# Fitting a minibinder to the helical face of a MarR regulator

A lone tryptophan, the only one in the target sequence, lay in the middle of the binding site. The target was a MarR-family DNA-binding transcriptional regulator from Terriglobus, possibly a single domain of it, and the binder was an 86-residue helical miniprotein.

Target sequence: MFCYCAQARRLARVLTARYDMALAPADLTAAQFETLSLLQAVGTSTGRVLAERLLLSKTTLSRNVKPLIDAGLISARQGDEDARQTLYVLATKGRQRLAKALPLWQAAHNASLEMLGASAAPSQHALQQMTQALR

Starting binder: LKKLTEDERIQAAFAYFFRAMDLLDEAFLTGTEESIEKLEDLAEETEKYWEEKFKPLKGYPDFKDIESIIKLTLEQISEAVSLLRQ

Folding the sequences together gives this model.
């Protein structure tokens, strides 16, 4: 029986394995690369906004960012207007790590495009459409 | 750019990359000619900024990182336009 959830989870495992391998020389996992990239794109963010954008629970986000904070790639501080909110910002070391990772990411991306061939553009469209429609 | 810190110069380069990523998302979602034209406009702007602002930084310690970000930005745009126009 066809199941969207099972299919998506299998695809996520395949892609995660490929990008984890590609990013390993920069000492980043695919998930860490995603988090750093988002934070660079949006700037200083609350944990709530970051979790929302990554489609993660607040608890999962906290667990995922802790190693990045410990490594000095992300800085965390209390919010000015609401001390209960944690603000995250990409640190200089994080931007440098991201810049080193970018060519590695690109190589994995290009390899994926080559393997997908004519399917590449329709696949991106379908994934975006499903994520937008079901969230 | 010469007066900016290394971190600020890298941030400037990433601004182009992430602007491109936003437009790519729109273009693959909508497929409109307008969305593709925005990508082409950004590519022209990025090339001009590279030639005028980043390329003169040759010799700076962060030049290779900046060059990589800008070239990958242009490659992403070029590839996307090609796929979307076929």
């Amino acid at each position: 029986m066809f199941c969207y959830c099972a299919q998506a989870r299998r695809l996520a495992r395949v892609l995660t394995a490929r990008y984890d391998m590609a990013l390993a020389p920069a000492d980043l996992t695919a998930a860490q690369f995603e988090t750093l990239s988002l934070l660079q794109a949006v700037g200083t963010s609350t944990g709530r906004v970051l979790a929302e954008r990554l489609l993660l629970s607040k608890t999962t986000l906290s667990r995922n960012v802790k190693p990045l904070i410990d490594a000095g790639l992300i800085s965390a501080r209390q919010g000015d207007e609401d001390a209960r909110q944690t603000l995250y910002v990409l640190a200089t070391k994080g931007r440098q790590r991201l810049a080193k990772a970018l060519p590695l990411w690109q190589a994995a991306h290009n390899a994926s495009l080559e393997m997908l061939g004519a399917s590449a553009a329709p696949s991106q469209h379908a994934l975006q459409q499903m994520t937008q429609a079901l969230r | 750019l010469k007066k900016l810190t290394e971190d600020e110069r890298i941030q400037a380069a990433f601004a182009y990359f992430f602007r491109a990523m936003d437009l790519l998302d729109e273009a693959f979602l909508t497929g409109t000619e307008e969305s593709i034209e925005k990508l082409e406009d950004l590519a022209e702007e990025t090339e001009k900024y590279w030639e005028e602002k980043f390329k003169p930084l040759k010799g700076y310690p962060d030049f290779k990182d900046i060059e990589s970000i800008i070239k990958l930005t242009l490659e992403q745009i070029s590839e996307a336009v090609s796929l979307l126009r076929q």

All structures and outcomes here were computed rather than measured, so they remain plausible but unverified predictions. A script chose the edits and applied them to the template, meaning the best design so far. At the start, the binder's first and third helices lay against the target.

## The surface around target Arg95 and Leu102

The first design combined E6Q, F14I and D65N. Binder Glu6 had no lasting contact, Phe14 rested against target Gln40, Leu98 and Ala99, and Asp65 touched target Ala99 and formed a salt bridge with Lys100. The modelled interaction got weaker, and the template was kept. No reliable bound arrangement emerged. Losing either the aromatic ring or the charge pair could have been responsible.

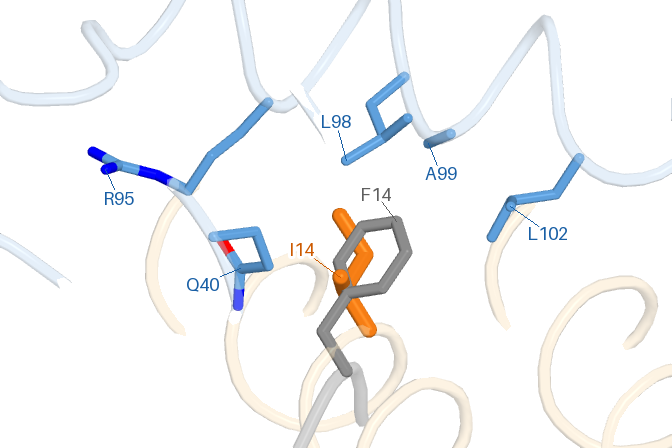
F14I near target Gln40, Leu98 and Ala99, with the old side chain in gray, the new one in orange and target residues in blue. Only one of the repeated predictions is pictured each time, with dashes for its possible hydrogen bonds; the text goes by what most predictions agree on, which may be fewer bonds.

F17V shortened a first-helix residue that lay against target Leu102. This edit was predicted to weaken binding and was dropped. The binder could not be placed with confidence, but valine plausibly lacked the ring's reach, and it also favors helices less.

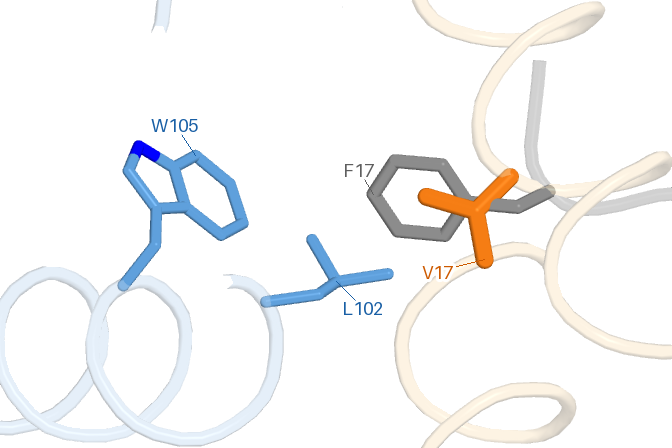
F17V beside target Leu102 and Trp105.

Q11W, D65E and E79V came together. Binder Gln11 had touched target Arg95, Asp65 had met target Ala99 and Lys100, and Glu79 had leaned on target Leu113. The design underperformed in silico and was set aside. Its placement was uncertain, so crowding by the bulky tryptophan remained only one possible cause.

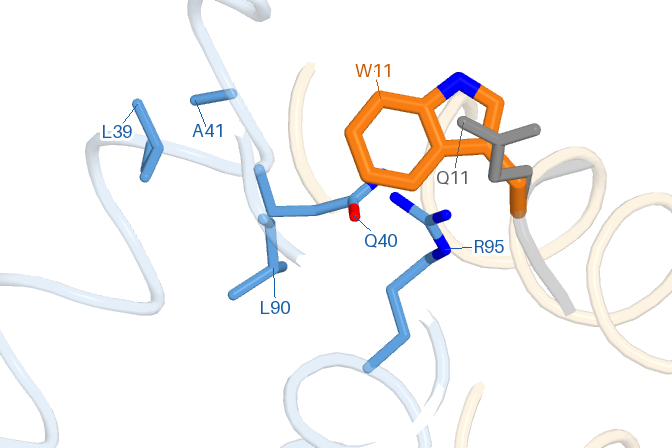
Q11W, laid onto the template's pose, near target Gln40 and Arg95.

L72I moved the branch point of a third-helix side chain that contacted target Leu102 and Gln106. The modelled interaction got much stronger, and this design became the template. Ile72 kept those neighbors and added target Pro103. Elsewhere, binder Phe14 reached target Arg95, and binder Glu75 gained a hydrogen bond to target Gln106. Leucine and isoleucine are the same size, so the gain probably came from shape, with the helix settling more snugly.

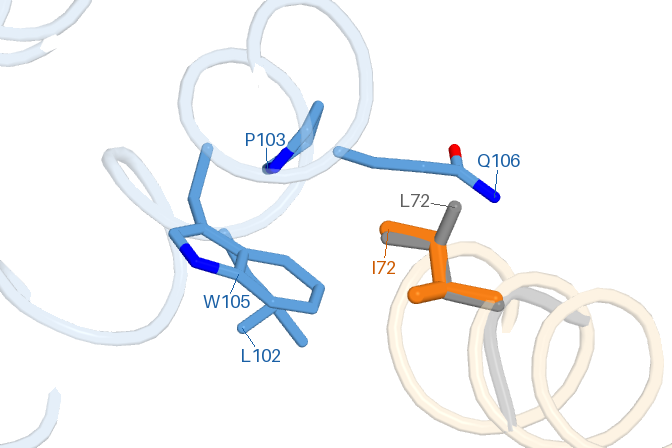
L72I among target Leu102, Pro103, Trp105 and Gln106.

Q11D put a short acid where binder Gln11 had rested against target Arg95. It was expected to enhance affinity and was carried forward. Asp11 formed a salt bridge with Arg95 and a hydrogen bond to target Gln40. Binder Phe14 shifted from Arg95 to target Leu102, while binder Ile10 left Arg95 and binder Asp25 lost a backbone hydrogen bond to target Gln128. A short polar side chain able to engage Gln40 seemed to suit this spot.

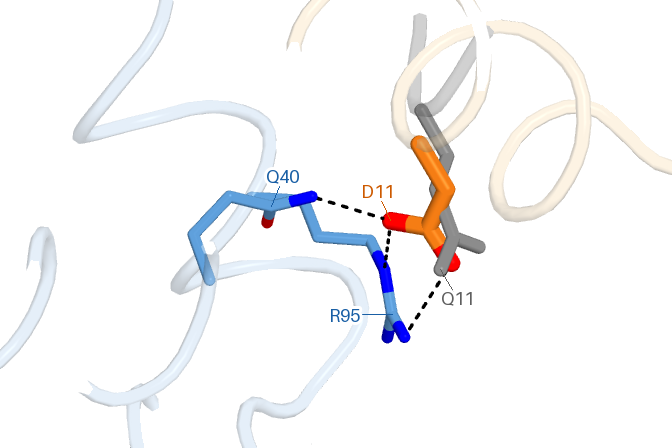
Q11D with target Gln40 and Arg95.

## The target's last helix and the Trp105 helix

The next design carried F18N, F28L and L29E. Binder Phe18 had covered target Ser37, Gln40 and Ala41. Binder Phe28 had lain against target Ala121 and Gln124, and Leu29 against target Gln128 and Gln129, both with backbone hydrogen bonds to His125. The combination was predicted to diminish binding sharply and was discarded. Asn18 reached only Ala41, Leu28 traded Ala121 for Gln128, and Glu29 merely grazed the target. Lost nonpolar contact was a likely cause, though no single edit could be blamed.

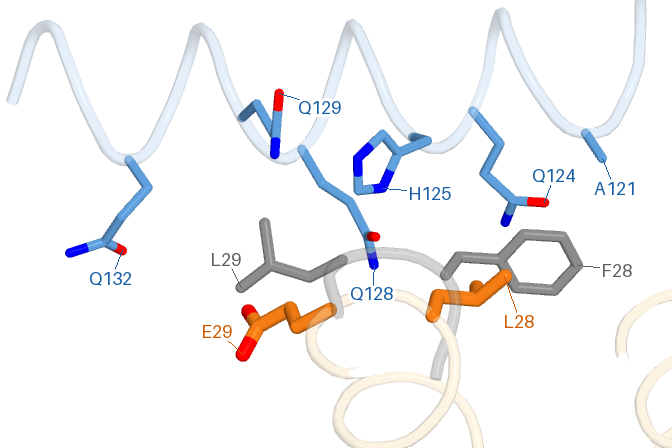
F28L and L29E facing target Ala121, Gln124, His125, Gln128 and Gln129.

E79Q removed the charge from the binder residue beside target Leu113. Predicted binding was essentially unchanged, and the template stayed. Gln79 hydrogen-bonded to target Asn110 instead, apparently an even exchange.

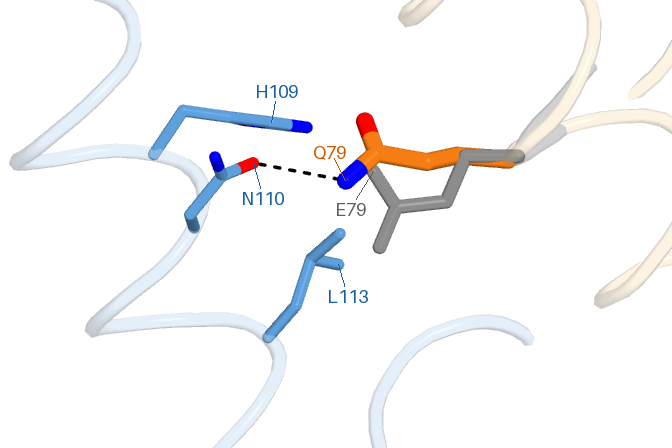
E79Q near target His109, Asn110 and Leu113.

Q76S trimmed binder Gln76, which in this template lay on target Trp105 and hydrogen-bonded to His109. The design performed about equally in silico and was not adopted. Ser76 only brushed Trp105, which suggested that the glutamine's contacts had brought little net benefit.

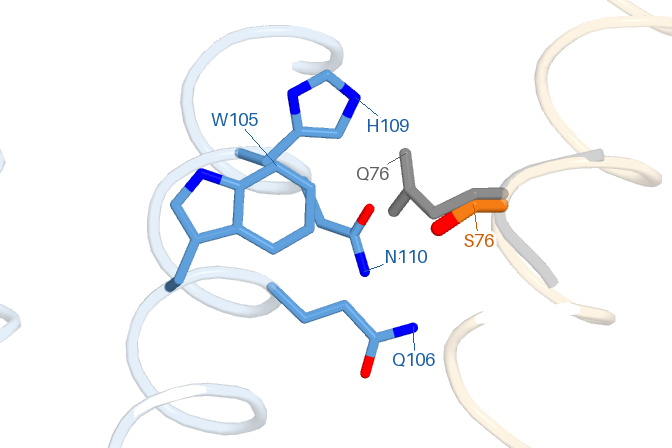
Q76S beside target Trp105 and His109.

## The polar patch at target Gln40, Thr92 and Arg95

D11E, F18Q and L83W were made together. Binder Asp11 had linked target Gln40 and Arg95, Phe18 had covered target Ser37, Gln40 and Ala41, and Leu83 had skimmed target Leu113 and Ala121. The set was expected to reduce affinity and was not kept. Glu11 held the salt bridge but lost the Gln40 hydrogen bond, Gln18 touched only Ala41, and Trp83 settled on Ala121. The longer acid may have fitted less well, but its effect was not isolated.

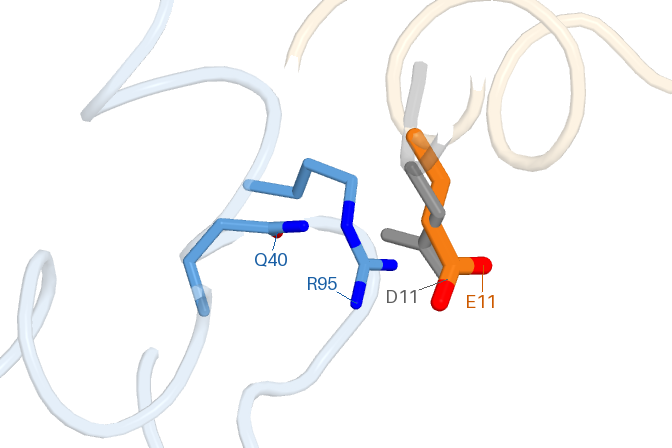
D11E with target Gln40 and Arg95.

D7S replaced a binder aspartate that hydrogen-bonded to target Thr92 and formed a salt bridge with Arg95. The modelled interaction got weaker, so Asp7 stayed. Ser7 preserved the hydrogen bond and still touched Arg95, but it could not pair with the charge. A well-placed carboxylate probably mattered here.

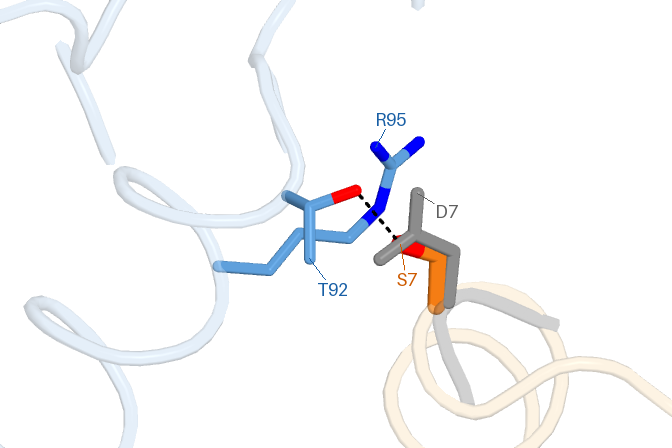
D7S next to target Thr92 and Arg95.

D7E lengthened that same partner of target Thr92 and Arg95 by one carbon. It underperformed the template in silico and was dropped. Glu7 retained both the hydrogen bond and the salt bridge, so the contacts did not explain the result. One possibility was that the more flexible chain cost more to hold in place.

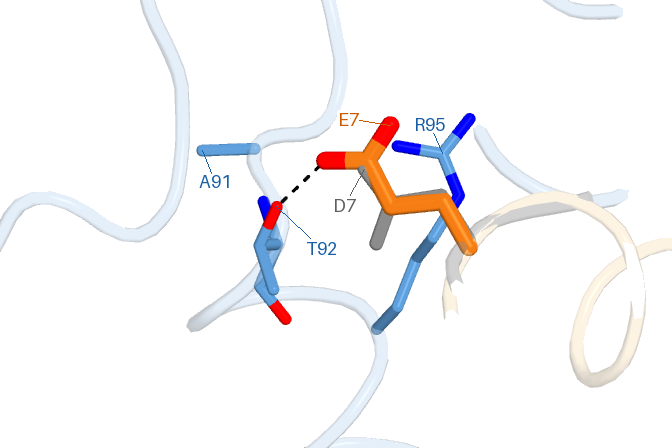
D7E near target Ala91, Thr92 and Arg95.

## The two ends of the binder's first helix

F28I removed the ring that sat on target Ala121 and Gln124, at a position with a backbone hydrogen bond to His125. Expected affinity hardly moved, and the template was retained. Ile28 contacted target Gln124, His125 and Gln128, while binder Leu29 lost its hold on Gln128. A different large nonpolar residue seemed able to cover this surface comparably.

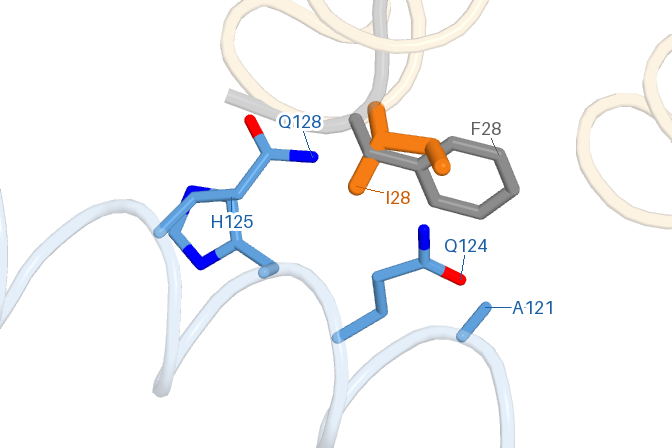
F28I against target Ala121, Gln124, His125 and Gln128.

D11S took the charge off the binder residue linking target Gln40 and Arg95. The modelled interaction held about steady, and Asp11 remained in the template. Ser11 lacked the salt bridge but still touched Arg95 and hydrogen-bonded to Gln40. This suggested that short length and the Gln40 bond counted for more than charge, since glutamine and glutamate had both missed that bond.

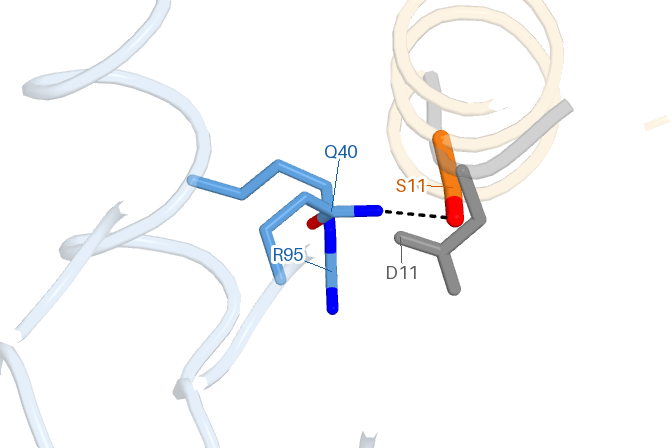
D11S with target Gln40 and Arg95.

Another design joined D25L, F28V and E75D. Binder Asp25 and Glu75 had hydrogen-bonded to target Gln128 and Gln106, respectively, and Phe28 had met target Ala121, Gln124 and His125. These edits were predicted to weaken binding and were left behind. Leu25 touched Gln128 without a hydrogen bond, Val28 missed Ala121, and Asp75 scarcely reached Gln106. Binder Leu29 also lost its backbone hydrogen bonds to the target. The scattered losses may have added up.

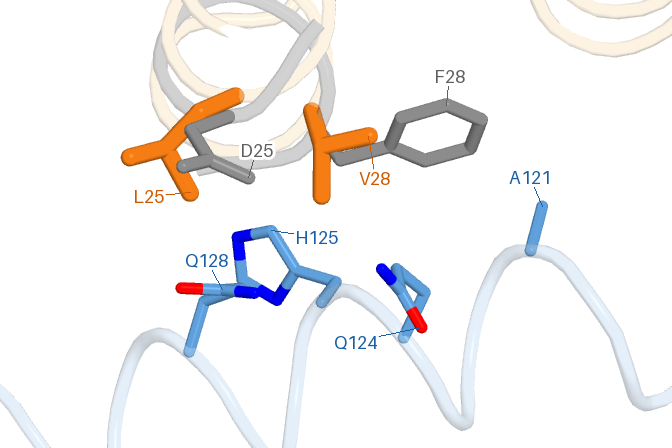
F28V and D25L along target Ala121, Gln124, His125 and Gln128.

## Target Trp105 and the flanks at Ala41 and Leu113

D25E, Y49A and Q76I were spread over the binder's three helices. Asp25 had hydrogen-bonded to target Gln128, Tyr49 had no persistent target contact, and Gln76 had met target Trp105 and His109. The design outperformed the template in silico and replaced it. Glu25 lay against Gln128 with a backbone hydrogen bond, Ala49 stayed clear of the target, and Ile76 rested on Trp105 without the His109 bond. Binder Leu29 lost its backbone bond to Gln128. Longer reach at 25 or a nonpolar partner for the tryptophan could have helped, but the edits were not tested separately.

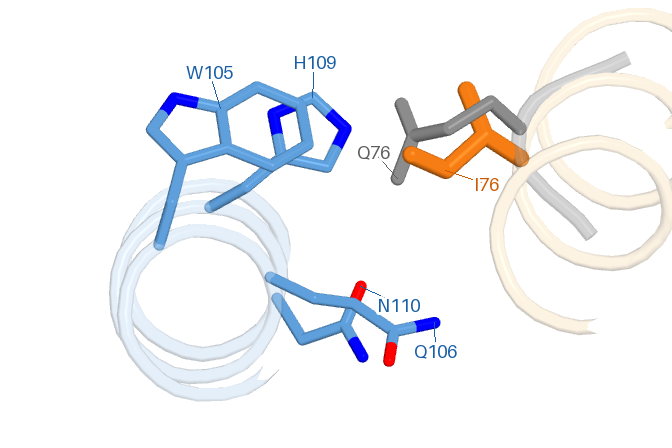
Q76I among target Trp105, Gln106, His109 and Asn110.

F18N, D41E and E79Q followed. Binder Phe18 had spanned target Ser37, Gln40 and Ala41, binder Asp41 had made no regular contact, and binder Glu79 had touched target Leu113. Predicted binding stayed about level, leaving the template in place. Asn18 contacted only Ala41, Glu41 remained off the interface, and Gln79 again bonded to target Asn110. This hinted that the earlier sharp loss involving F18N owed more to F28L or L29E, although the templates differed.

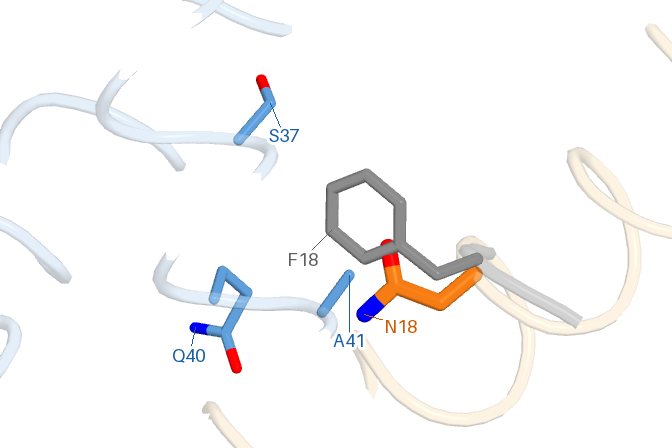
F18N beside target Ser37, Gln40 and Ala41.

F18V, made alone, shrank the same ring over target Ser37, Gln40 and Ala41. It made no appreciable difference in silico and was not taken forward. Val18 touched just Ala41, so the ring's wider coverage appeared dispensable.

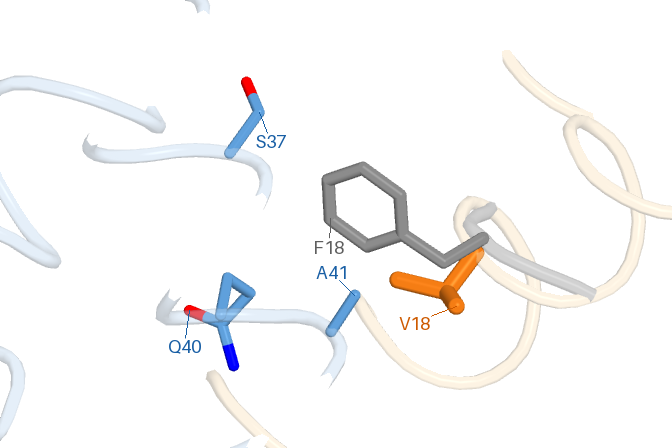
F18V beside target Ser37, Gln40 and Ala41.

E79T shortened the binder side chain leaning on target Leu113. Expected affinity was much the same, and Glu79 was kept. Thr79 made only glancing contact with Leu113, consistent with a position that contributed little.

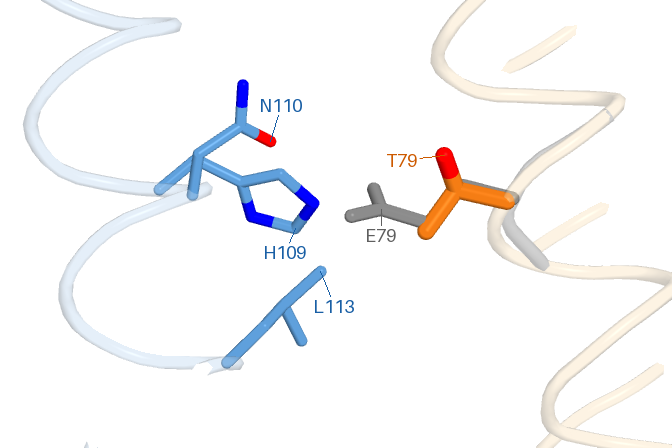
E79T near target His109, Asn110 and Leu113.

I76V removed a methyl group from the binder residue resting on target Trp105. The modelled interaction was about as strong as before, and the template stood. Val76 still lay against the indole ring, so the extra carbon was probably unnecessary.

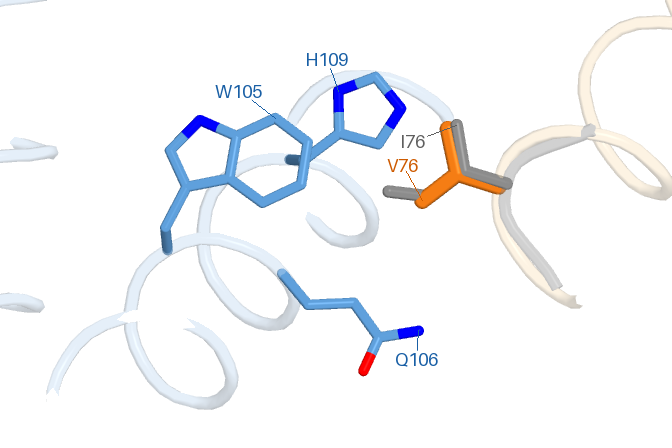
I76V with target Trp105, Gln106 and His109.

## The whole interface

The best design carried Q11D, D25E, Y49A, L72I and Q76I. It far outperformed the starting binder in silico, and its interface was predicted with confidence.

Final binder: LKKLTEDERIDAAFAYFFRAMDLLEEAFLTGTEESIEKLEDLAEETEKAWEEKFKPLKGYPDFKDIESIIKITLEIISEAVSLLRQ

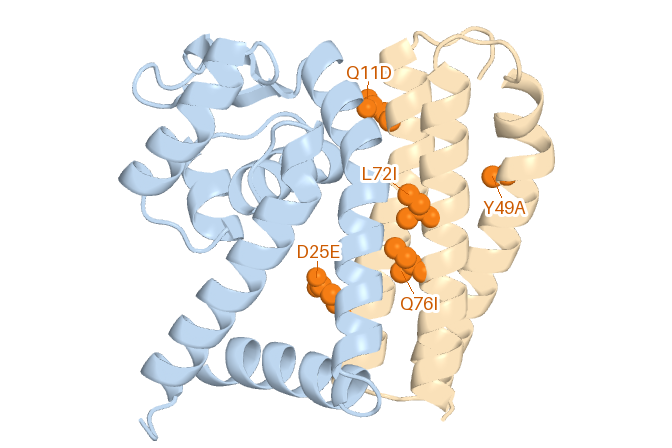
The final complex, with the target in pale blue, the binder in pale orange and side chains that differ from the start as orange spheres.

The predictions favored a nonpolar center around target Leu102 and Trp105, supplied by binder Phe14, Phe17, Met21, Ile69, Ile72 and Ile76. The clearest preferences were isoleucine over leucine at 72 and phenylalanine over valine at 17. Near target Arg95, they favored short polar side chains: aspartate at binder position 7, and aspartate or serine at 11 to engage target Gln40. Along the target's last helix, phenylalanine or isoleucine suited binder position 28. Binder Phe14, Glu25, Leu29, Asp65 and Glu75 had support only from their contacts and from combined edits, while positions 18, 76 and 79 tolerated varied side chains.

The predictions argued against valine at binder position 17 and against either neutralizing or lengthening Asp7. Less certainly, they also disfavored long or bulky residues at 11, a charge at 29, and edits that gave up hydrogen bonds to target Gln106 and Gln128 together.